# A nanobody against the autoproteolytic subunit of DNA polymerase V

The target was the autoproteolytic subunit of translesion error-prone DNA polymerase V from Oxalobacter, possibly a single domain of it. The site lay mostly on beta strands and adjoining loops, and the binder was a 116-residue nanobody (VHH).

Target sequence: MATVFPLPHTDSANSRIDLNDIFNIHKPSCFLLRVKGESMTGIGIFEGDTVVVDRSIPPRNSHIVVAAVNGRFLIRRLQKNRTTVRLLPENPAYRAIEPAQGEEMQVWGVVTACLKKLL

Starting binder sequence: EVQLVESGGGLVQAGGSLRLFCAASGFTVSDYMMAWLRQAPGKRREWVALIQPSGLPNYADSVKDRFTISRDNAKNTVSLQMNSLKPEDTAIYFCARINSEQEILWGQGTQVTVSS

The two are predicted to dock like this:
């Protein structure tokens, strides 16, 4: 005797949780970056986590950003005011980075989410 | 030793097409985020396109719909197909390997010149 389980209705496909909707992962301006190092552990971003980076968001003071600076690609908190730009770690073992005049810093995007795989 | 070597640059007329290649040695390109950047005369280096380890691409707005980044895992290469080229696309194009908190590995660059 065969037992047939009902298939979901096409209408009920909207009842499932879609991480792409929650985190805007498929938005064309977004990319994912695997976290290395421990510079941001104070806000719960650890090595092995994946962050969602959105290039369409203008970087503002206190945003977590991904930036290329001094030949390195970093995840830091942006401290930005009229006279200074600094990249702050969220780990007391790390020092803030204040690019000197003439040093290159390029913000690649704003971190909007951190995804942690627990298994 | 790890290396990136770009090729395929040259002179092309506006509206034309060109394909750049990046050959990697010493590591597997599919393990990293790989990117193309460019530096026009007198300007800062800007990123153009990236390809994630998953194979998903991402583009700067200025090149979206005209450029396509791709990866050939068998040849361990990354390429950039550039269509509908404009004079403002004139730059040295660099291939890069990106890893968080690590030094960016660069190639030497390949010149692309788009004449009007």

Numbering runs sequentially along each chain, without an antibody scheme. Every structure and binding outcome here was computed, not measured. Each mutant was built from the best design so far, called the baseline, and compared with it.

## CDR2 and its surroundings

The first mutation was binder asparagine 58 to glutamate. The asparagine hydrogen bonded to target Arg55 and to the backbone of target Pro28 and Cys30. When glutamate was introduced, predicted binding declined sharply. The mutant could not be docked with confidence, so its contacts were unknown. A longer, charged side chain may have fitted poorly so close to the target's backbone.

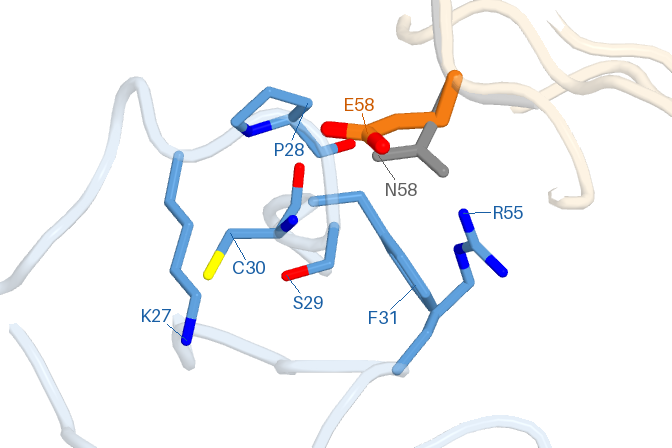
Asparagine 58 to glutamate, overlaid on the baseline pose near target Pro28, Cys30 and Arg55, with the old side chain gray, the new one orange and target residues blue. These views use one predicted model apiece and draw its polar contacts as dashes; only those that persist from model to model count as bonds in the text.

The next mutant combined leucine 50 to histidine, tyrosine 59 to alanine and asparagine 99 to serine. Leu50 lay against target Phe31, the backbone of Tyr59 bonded to target Arg55, and Asn99 rested on target Lys36. The combination made the binder a worse predicted partner. His50 still met Phe31, but Ala59 and Ser99 only grazed the target. Elsewhere, binder Met33 lost target Phe73, binder Asn58 lost Arg55 and binder Ser100 lost Lys36. The interface seemed to loosen broadly, and no single mutation could be blamed.

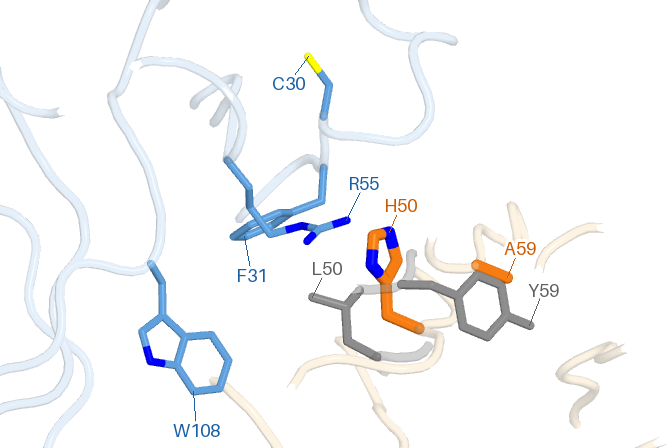
Leucine 50 to histidine and tyrosine 59 to alanine, with target Cys30, Phe31, Arg55 and Trp108.

## Around target Trp108 and Phe73

Binder alanine 35, in CDR1, was changed to aspartate. The alanine had only a glancing contact with target Trp108. This mutation greatly weakened predicted affinity, and no reliable pose emerged. Aspartate probably put a charge in a sheltered spot beside the aromatic ring, where it would shed water without gaining a partner.

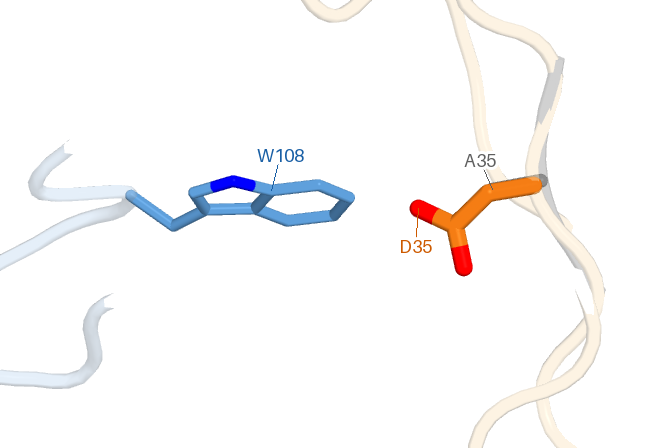
Alanine 35 to aspartate, overlaid on the baseline pose beside target Trp108.

In CDR3, isoleucine 104 was changed to leucine. The isoleucine sat against target Gly71, Arg72 and Phe73 and shared a backbone hydrogen bond with Gly71. The affinity computed for the mutant trailed the baseline's by a wide margin, and its placement on the target was uncertain. The two residues are isomers, so shape was the likely cause. Isoleucine branches next to the backbone, which favors the extended conformation needed for pairing with a strand.

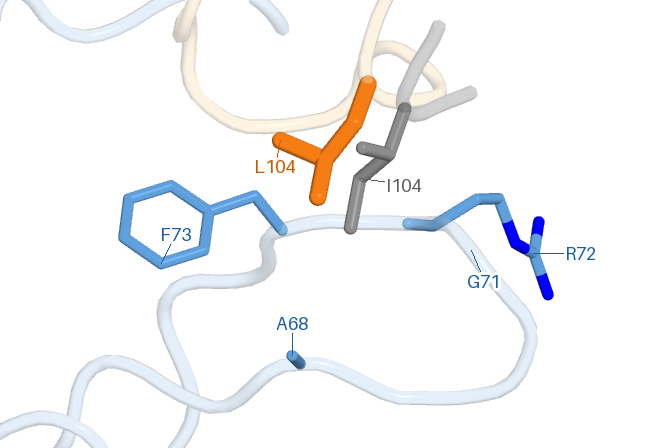
Isoleucine 104 to leucine, with target Ala68, Gly71, Arg72 and Phe73.

Another mutant carried isoleucine 98 to leucine, at a binder position that touched target Phe73. On its own, this change was predicted to bind more tightly than the baseline. Leu98 kept Phe73 and also reached target Trp108. Moving the branch one carbon outward apparently let it fill the space between the rings. This mutant became the baseline.

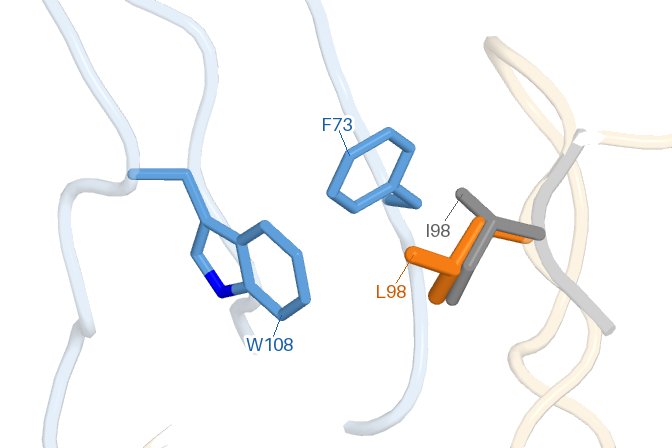
Isoleucine 98 to leucine, with target Phe73 and Trp108.

## Along the target strand from Cys30 to Val35

Binder serine 100, which nestled against target Leu33, Val35 and Lys36, was changed to alanine. With alanine in place, modelled binding declined. Of those contacts only Leu33 remained, suggesting that the hydroxyl helped seat this part of CDR3.

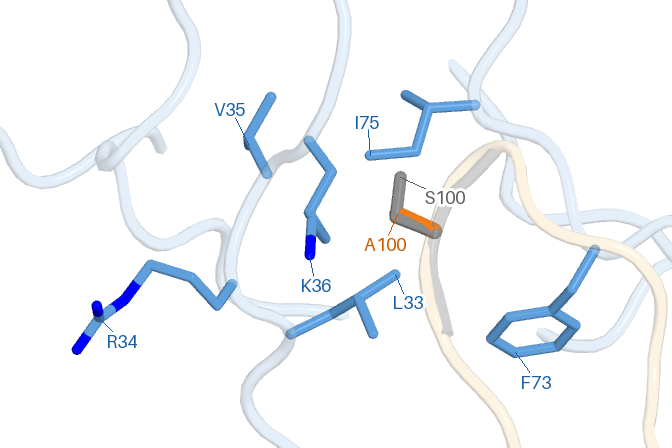
Serine 100 to alanine, with target Leu33, Val35 and Lys36.

Asparagine 58 to tyrosine replaced the binder side chain that bonded to the backbone of target Pro28 and Cys30. It made the design bind far worse in the prediction. Tyr58 kept the Cys30 bond and leaned on Cys30 and Phe31, but lost the Pro28 bond. As with glutamate, the side chain may have been too large, and its added packing did not compensate.

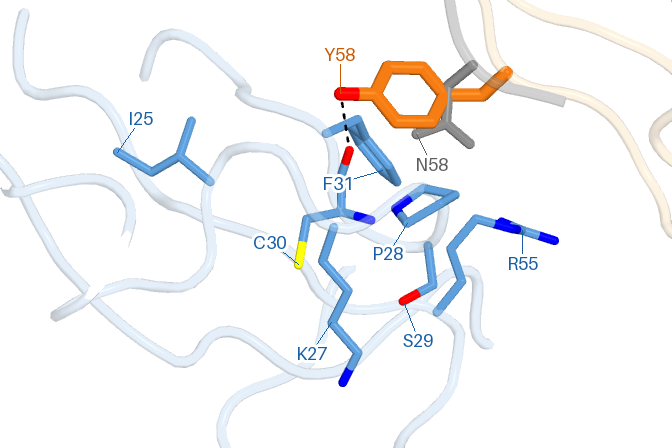
Asparagine 58 to tyrosine, with target Pro28, Cys30, Phe31 and Arg55.

Serine 100 to lysine returned to the binder position beside target Leu33, Val35 and Lys36. Predicted affinity weakened severely, and the complex had no trustworthy arrangement. Lysine was probably too long for this niche, and it would also have brought a positive charge toward Lys36.

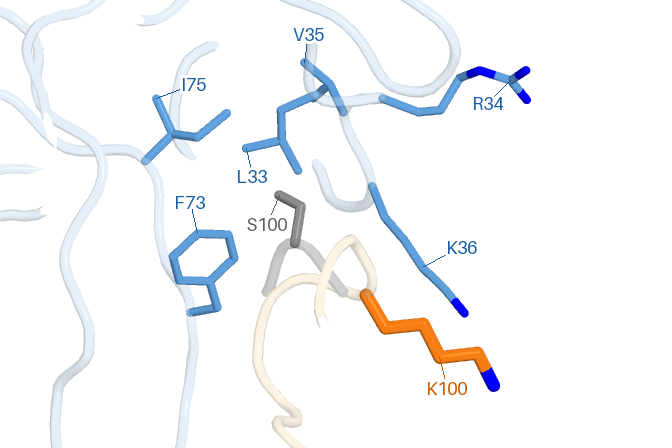
Serine 100 to lysine, with target Leu33, Val35, Lys36 and Ile75.

## CDR3 beside target Arg72 and Lys36

Binder glutamate 103, which merely brushed target Gly71 and Arg72, was changed to glycine. The mutant's computed affinity roughly equalled the baseline's. Gly103 brushed the same residues, so the glutamate had apparently contributed little despite the nearby positive charge. The baseline was kept.

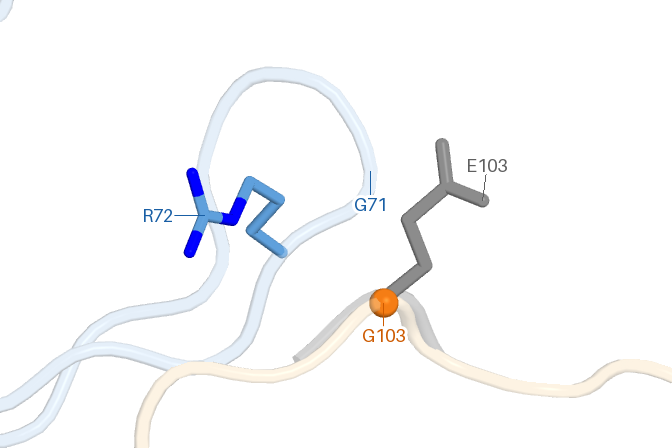
Glutamate 103 to glycine, with target Gly71 and Arg72.

Asparagine 99 to tyrosine altered the binder residue resting on target Lys36. Taken alone, this mutant was expected to bind less tightly than the baseline. Tyr99 still rested on Lys36, so the contacts did not explain the loss, though the ring gained no new partner.

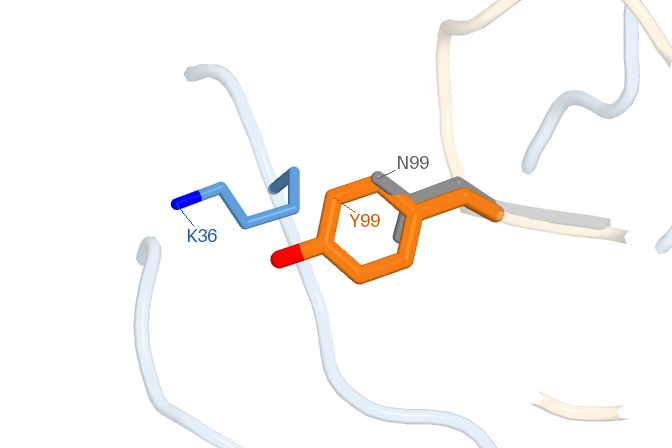
Asparagine 99 to tyrosine, with target Lys36.

A triple mutant joined asparagine 58 to threonine, asparagine 99 to alanine and glutamate 101 to glutamine. Asn58 bonded to the backbone of target Pro28 and Cys30, and Asn99 touched target Lys36. Glu101 also touched Lys36, paired backbones with target Phe73 and formed a salt bridge with target Arg76. When all three were introduced, predicted binding fell steeply. Thr58 lost the hydrogen bonds and Ala99 lost Lys36. Gln101 kept its Lys36 and Phe73 contacts and hydrogen bonded to target Ser39, Arg72 and Arg76, but a neutral amide cannot form a salt bridge. That loss may have mattered, although it was not tested separately.

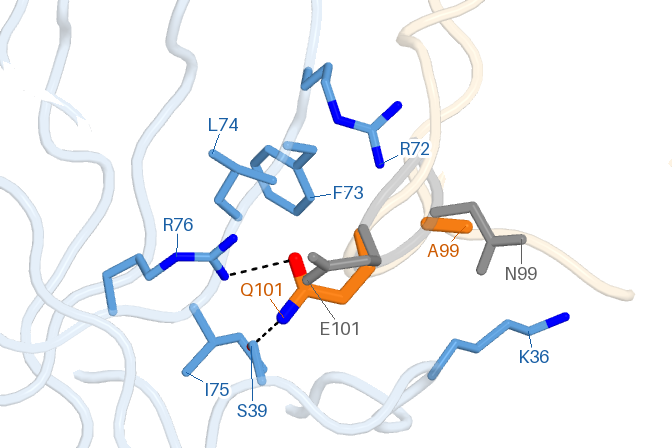
Glutamate 101 to glutamine and asparagine 99 to alanine, with target Lys36, Ser39, Phe73 and Arg76.

## CDR2 over target Phe31

Binder leucine 50, lying against target Phe31, was changed to isoleucine. The swap made the design a poorer binder in the model. Ile50 also lay against Phe31, so the contacts offered no explanation. Branching beside the backbone may have been awkward here.

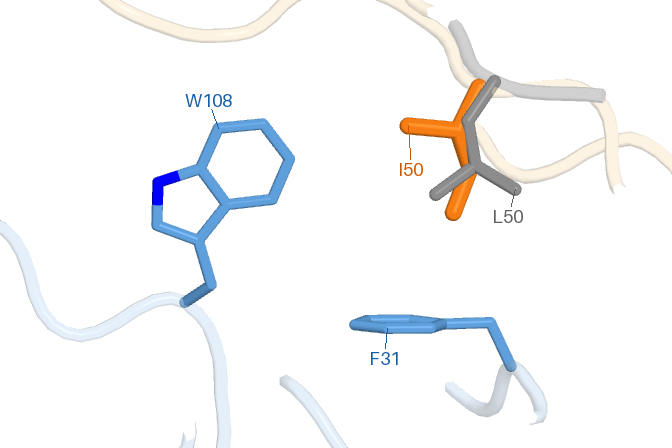
Leucine 50 to isoleucine, with target Phe31 and Trp108.

Glutamine 52 to leucine replaced a binder residue that both covered target Phe31 and hydrogen bonded to the backbone of target Leu32. It weakened the predicted affinity. Leu52 kept the Phe31 contact but had no polar group for the bond, which probably accounted for the decline.

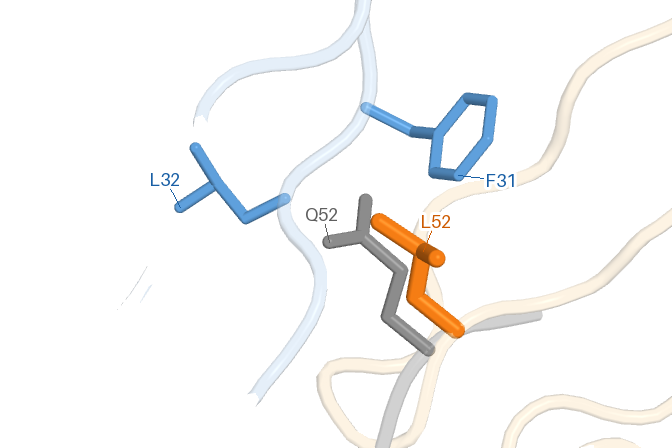
Glutamine 52 to leucine, with target Phe31 and Leu32.

## Across CDR2 and CDR3

One mutant combined asparagine 58 to serine, glutamine 102 to leucine and glutamate 103 to arginine. Asn58 bonded to the backbone of target Pro28 and Cys30, Gln102 paired backbones with target Phe73, and Glu103 skimmed target Gly71 and Arg72. The modelled affinity of this set trailed the baseline's. Ser58 held only the Pro28 bond, Leu102 lost the Phe73 pairing, and Arg103 came close to the like charge of Arg72. This mutant could not show which change was responsible.

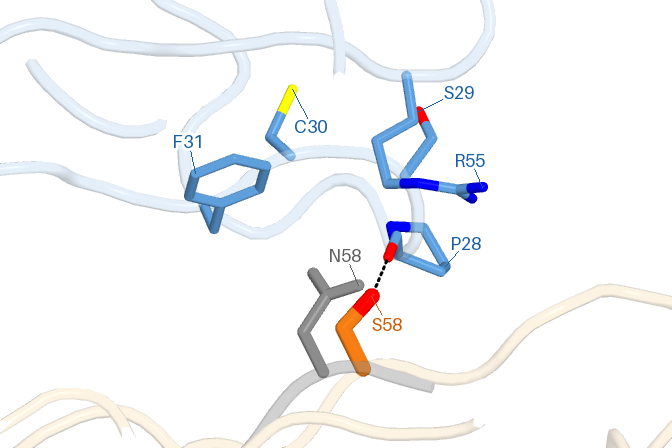
Asparagine 58 to serine, with target Pro28, Cys30 and Arg55.

Serine 100 to glycine removed the binder side chain that met target Leu33, Val35 and Lys36. This mutant was predicted to bind much less tightly than the baseline, and no dependable pose was found. Glycine probably left a gap and made the loop more flexible. Together with alanine and lysine, it pointed to a need for a small polar side chain.

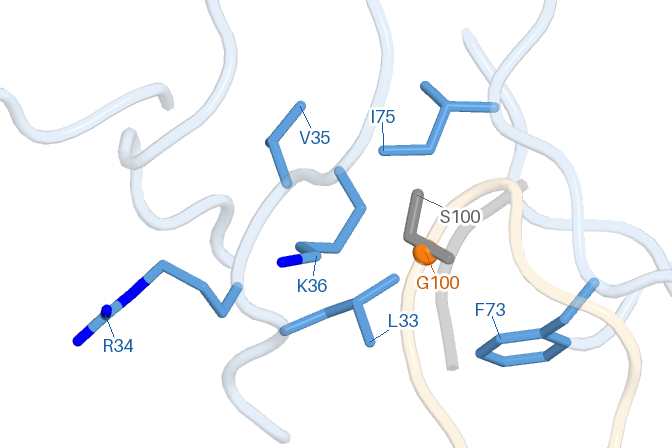
Serine 100 to glycine, with target Leu33, Val35 and Lys36.

Isoleucine 104 to leucine was tried again, now alongside binder Leu98. Ile104 still lay on target Gly71, Arg72 and Phe73, with its backbone bond to Gly71. When leucine was introduced, computed binding dropped heavily. The pose was again unresolved, which suggested that the preference for isoleucine's shape held with either residue at position 98.

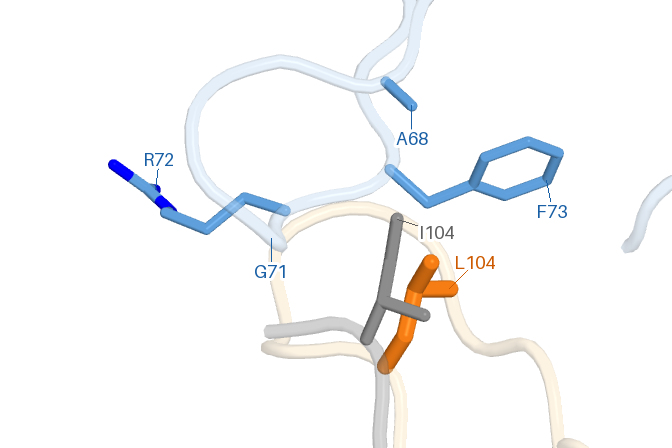
Isoleucine 104 to leucine in the Leu98 design, with target Ala68, Gly71, Arg72 and Phe73.

Glutamate 103 to arginine was then made alone, at the binder position that skimmed target Gly71 and Arg72. It made the design bind better in the prediction. Arg103 packed against Arg72. Despite their shared charge, arginines can stack their flat ends or lay their chains together, and such contact may have outweighed the repulsion. The earlier triple mutant's decline therefore probably came from its other mutations. Arg103 was carried into the baseline.

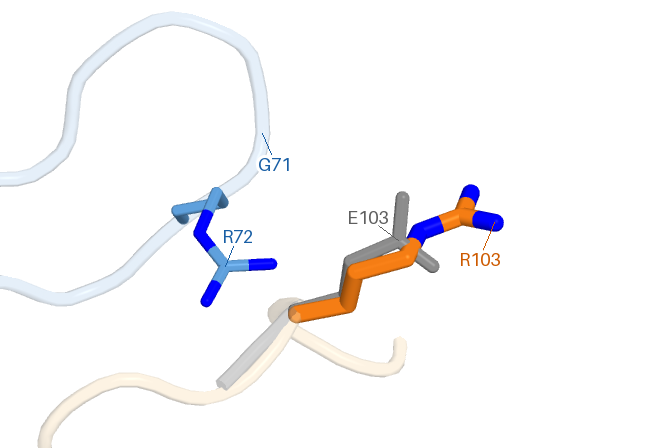
Glutamate 103 to arginine, with target Gly71 and Arg72.

Leucine 50 to aspartate, asparagine 58 to alanine and asparagine 99 to aspartate were made together. Leu50 touched target Phe31, and Asn99 touched target Lys36. In this baseline, Asn58 bonded to target Arg55 as well as the backbone of Pro28 and Cys30. The combination improved predicted affinity. Asp50 exchanged Phe31 for a salt bridge with Arg55, and Asp99 added a salt bridge to its Lys36 contact. Ala58 gave up the hydrogen bonds and hardly met the target. Binder Met33 shifted from target Phe73 to Trp108, and binder Glu101 lost a bond to target Ser39. The new charge pairs plausibly outweighed the losses, but no mutation could be credited individually. All three were kept.

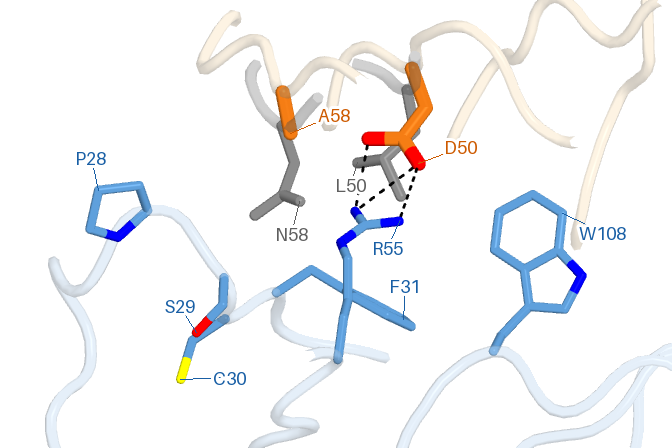
Asparagine 58 to alanine and leucine 50 to aspartate, with target Pro28, Phe31, Arg55 and Trp108.

## The resulting complex

That mutant was the best design overall, differing from the start by Asp50, Ala58, Leu98, Asp99 and Arg103. It was predicted to bind far better than the starting nanobody, with a confidently modelled interface.

Final binder sequence: EVQLVESGGGLVQAGGSLRLFCAASGFTVSDYMMAWLRQAPGKRREWVADIQPSGLPAYADSVKDRFTISRDNAKNTVSLQMNSLKPEDTAIYFCARLDSEQRILWGQGTQVTVSS

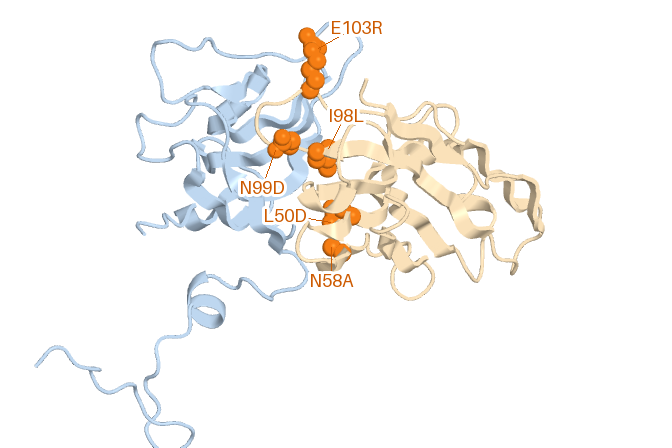
The whole final complex, with the target pale blue, the binder pale orange and the side chains that differ from the start as orange spheres.

## What the target wants from a binder

The predictions favored closely fitted hydrophobic side chains on the target's aromatic residues. Binder Leu98 spanned target Phe73 and Trp108, while binder Met33, Leu37 and Trp47 also covered Trp108. Binder Gln52 suited target Phe31 while bonding to the Leu32 backbone. In CDR3, the backbones of Glu101, Gln102 and Ile104 paired with target Phe73 and Gly71. Position 104 favored isoleucine, position 100 favored serine, and position 103 did best with arginine against target Arg72.

Around this core, the best design matched positive target residues with acidic side chains: binder Asp50 with Arg55, Asp99 with Lys36 and Glu101 with Arg76. Evidence for these pairs came only from combined mutations. Binder position 58 could give up its hydrogen bonds as a small alanine, at least alongside the new aspartates.

The predictions argued against glutamate or tyrosine at binder position 58, aspartate at 35, isoleucine at 50, tyrosine at 99, leucine at 52 or 104, and alanine, glycine or lysine at 100. Even conservative swaps needed checking position by position, since leucine in place of isoleucine helped modelled binding at 98 and greatly harmed it at 104.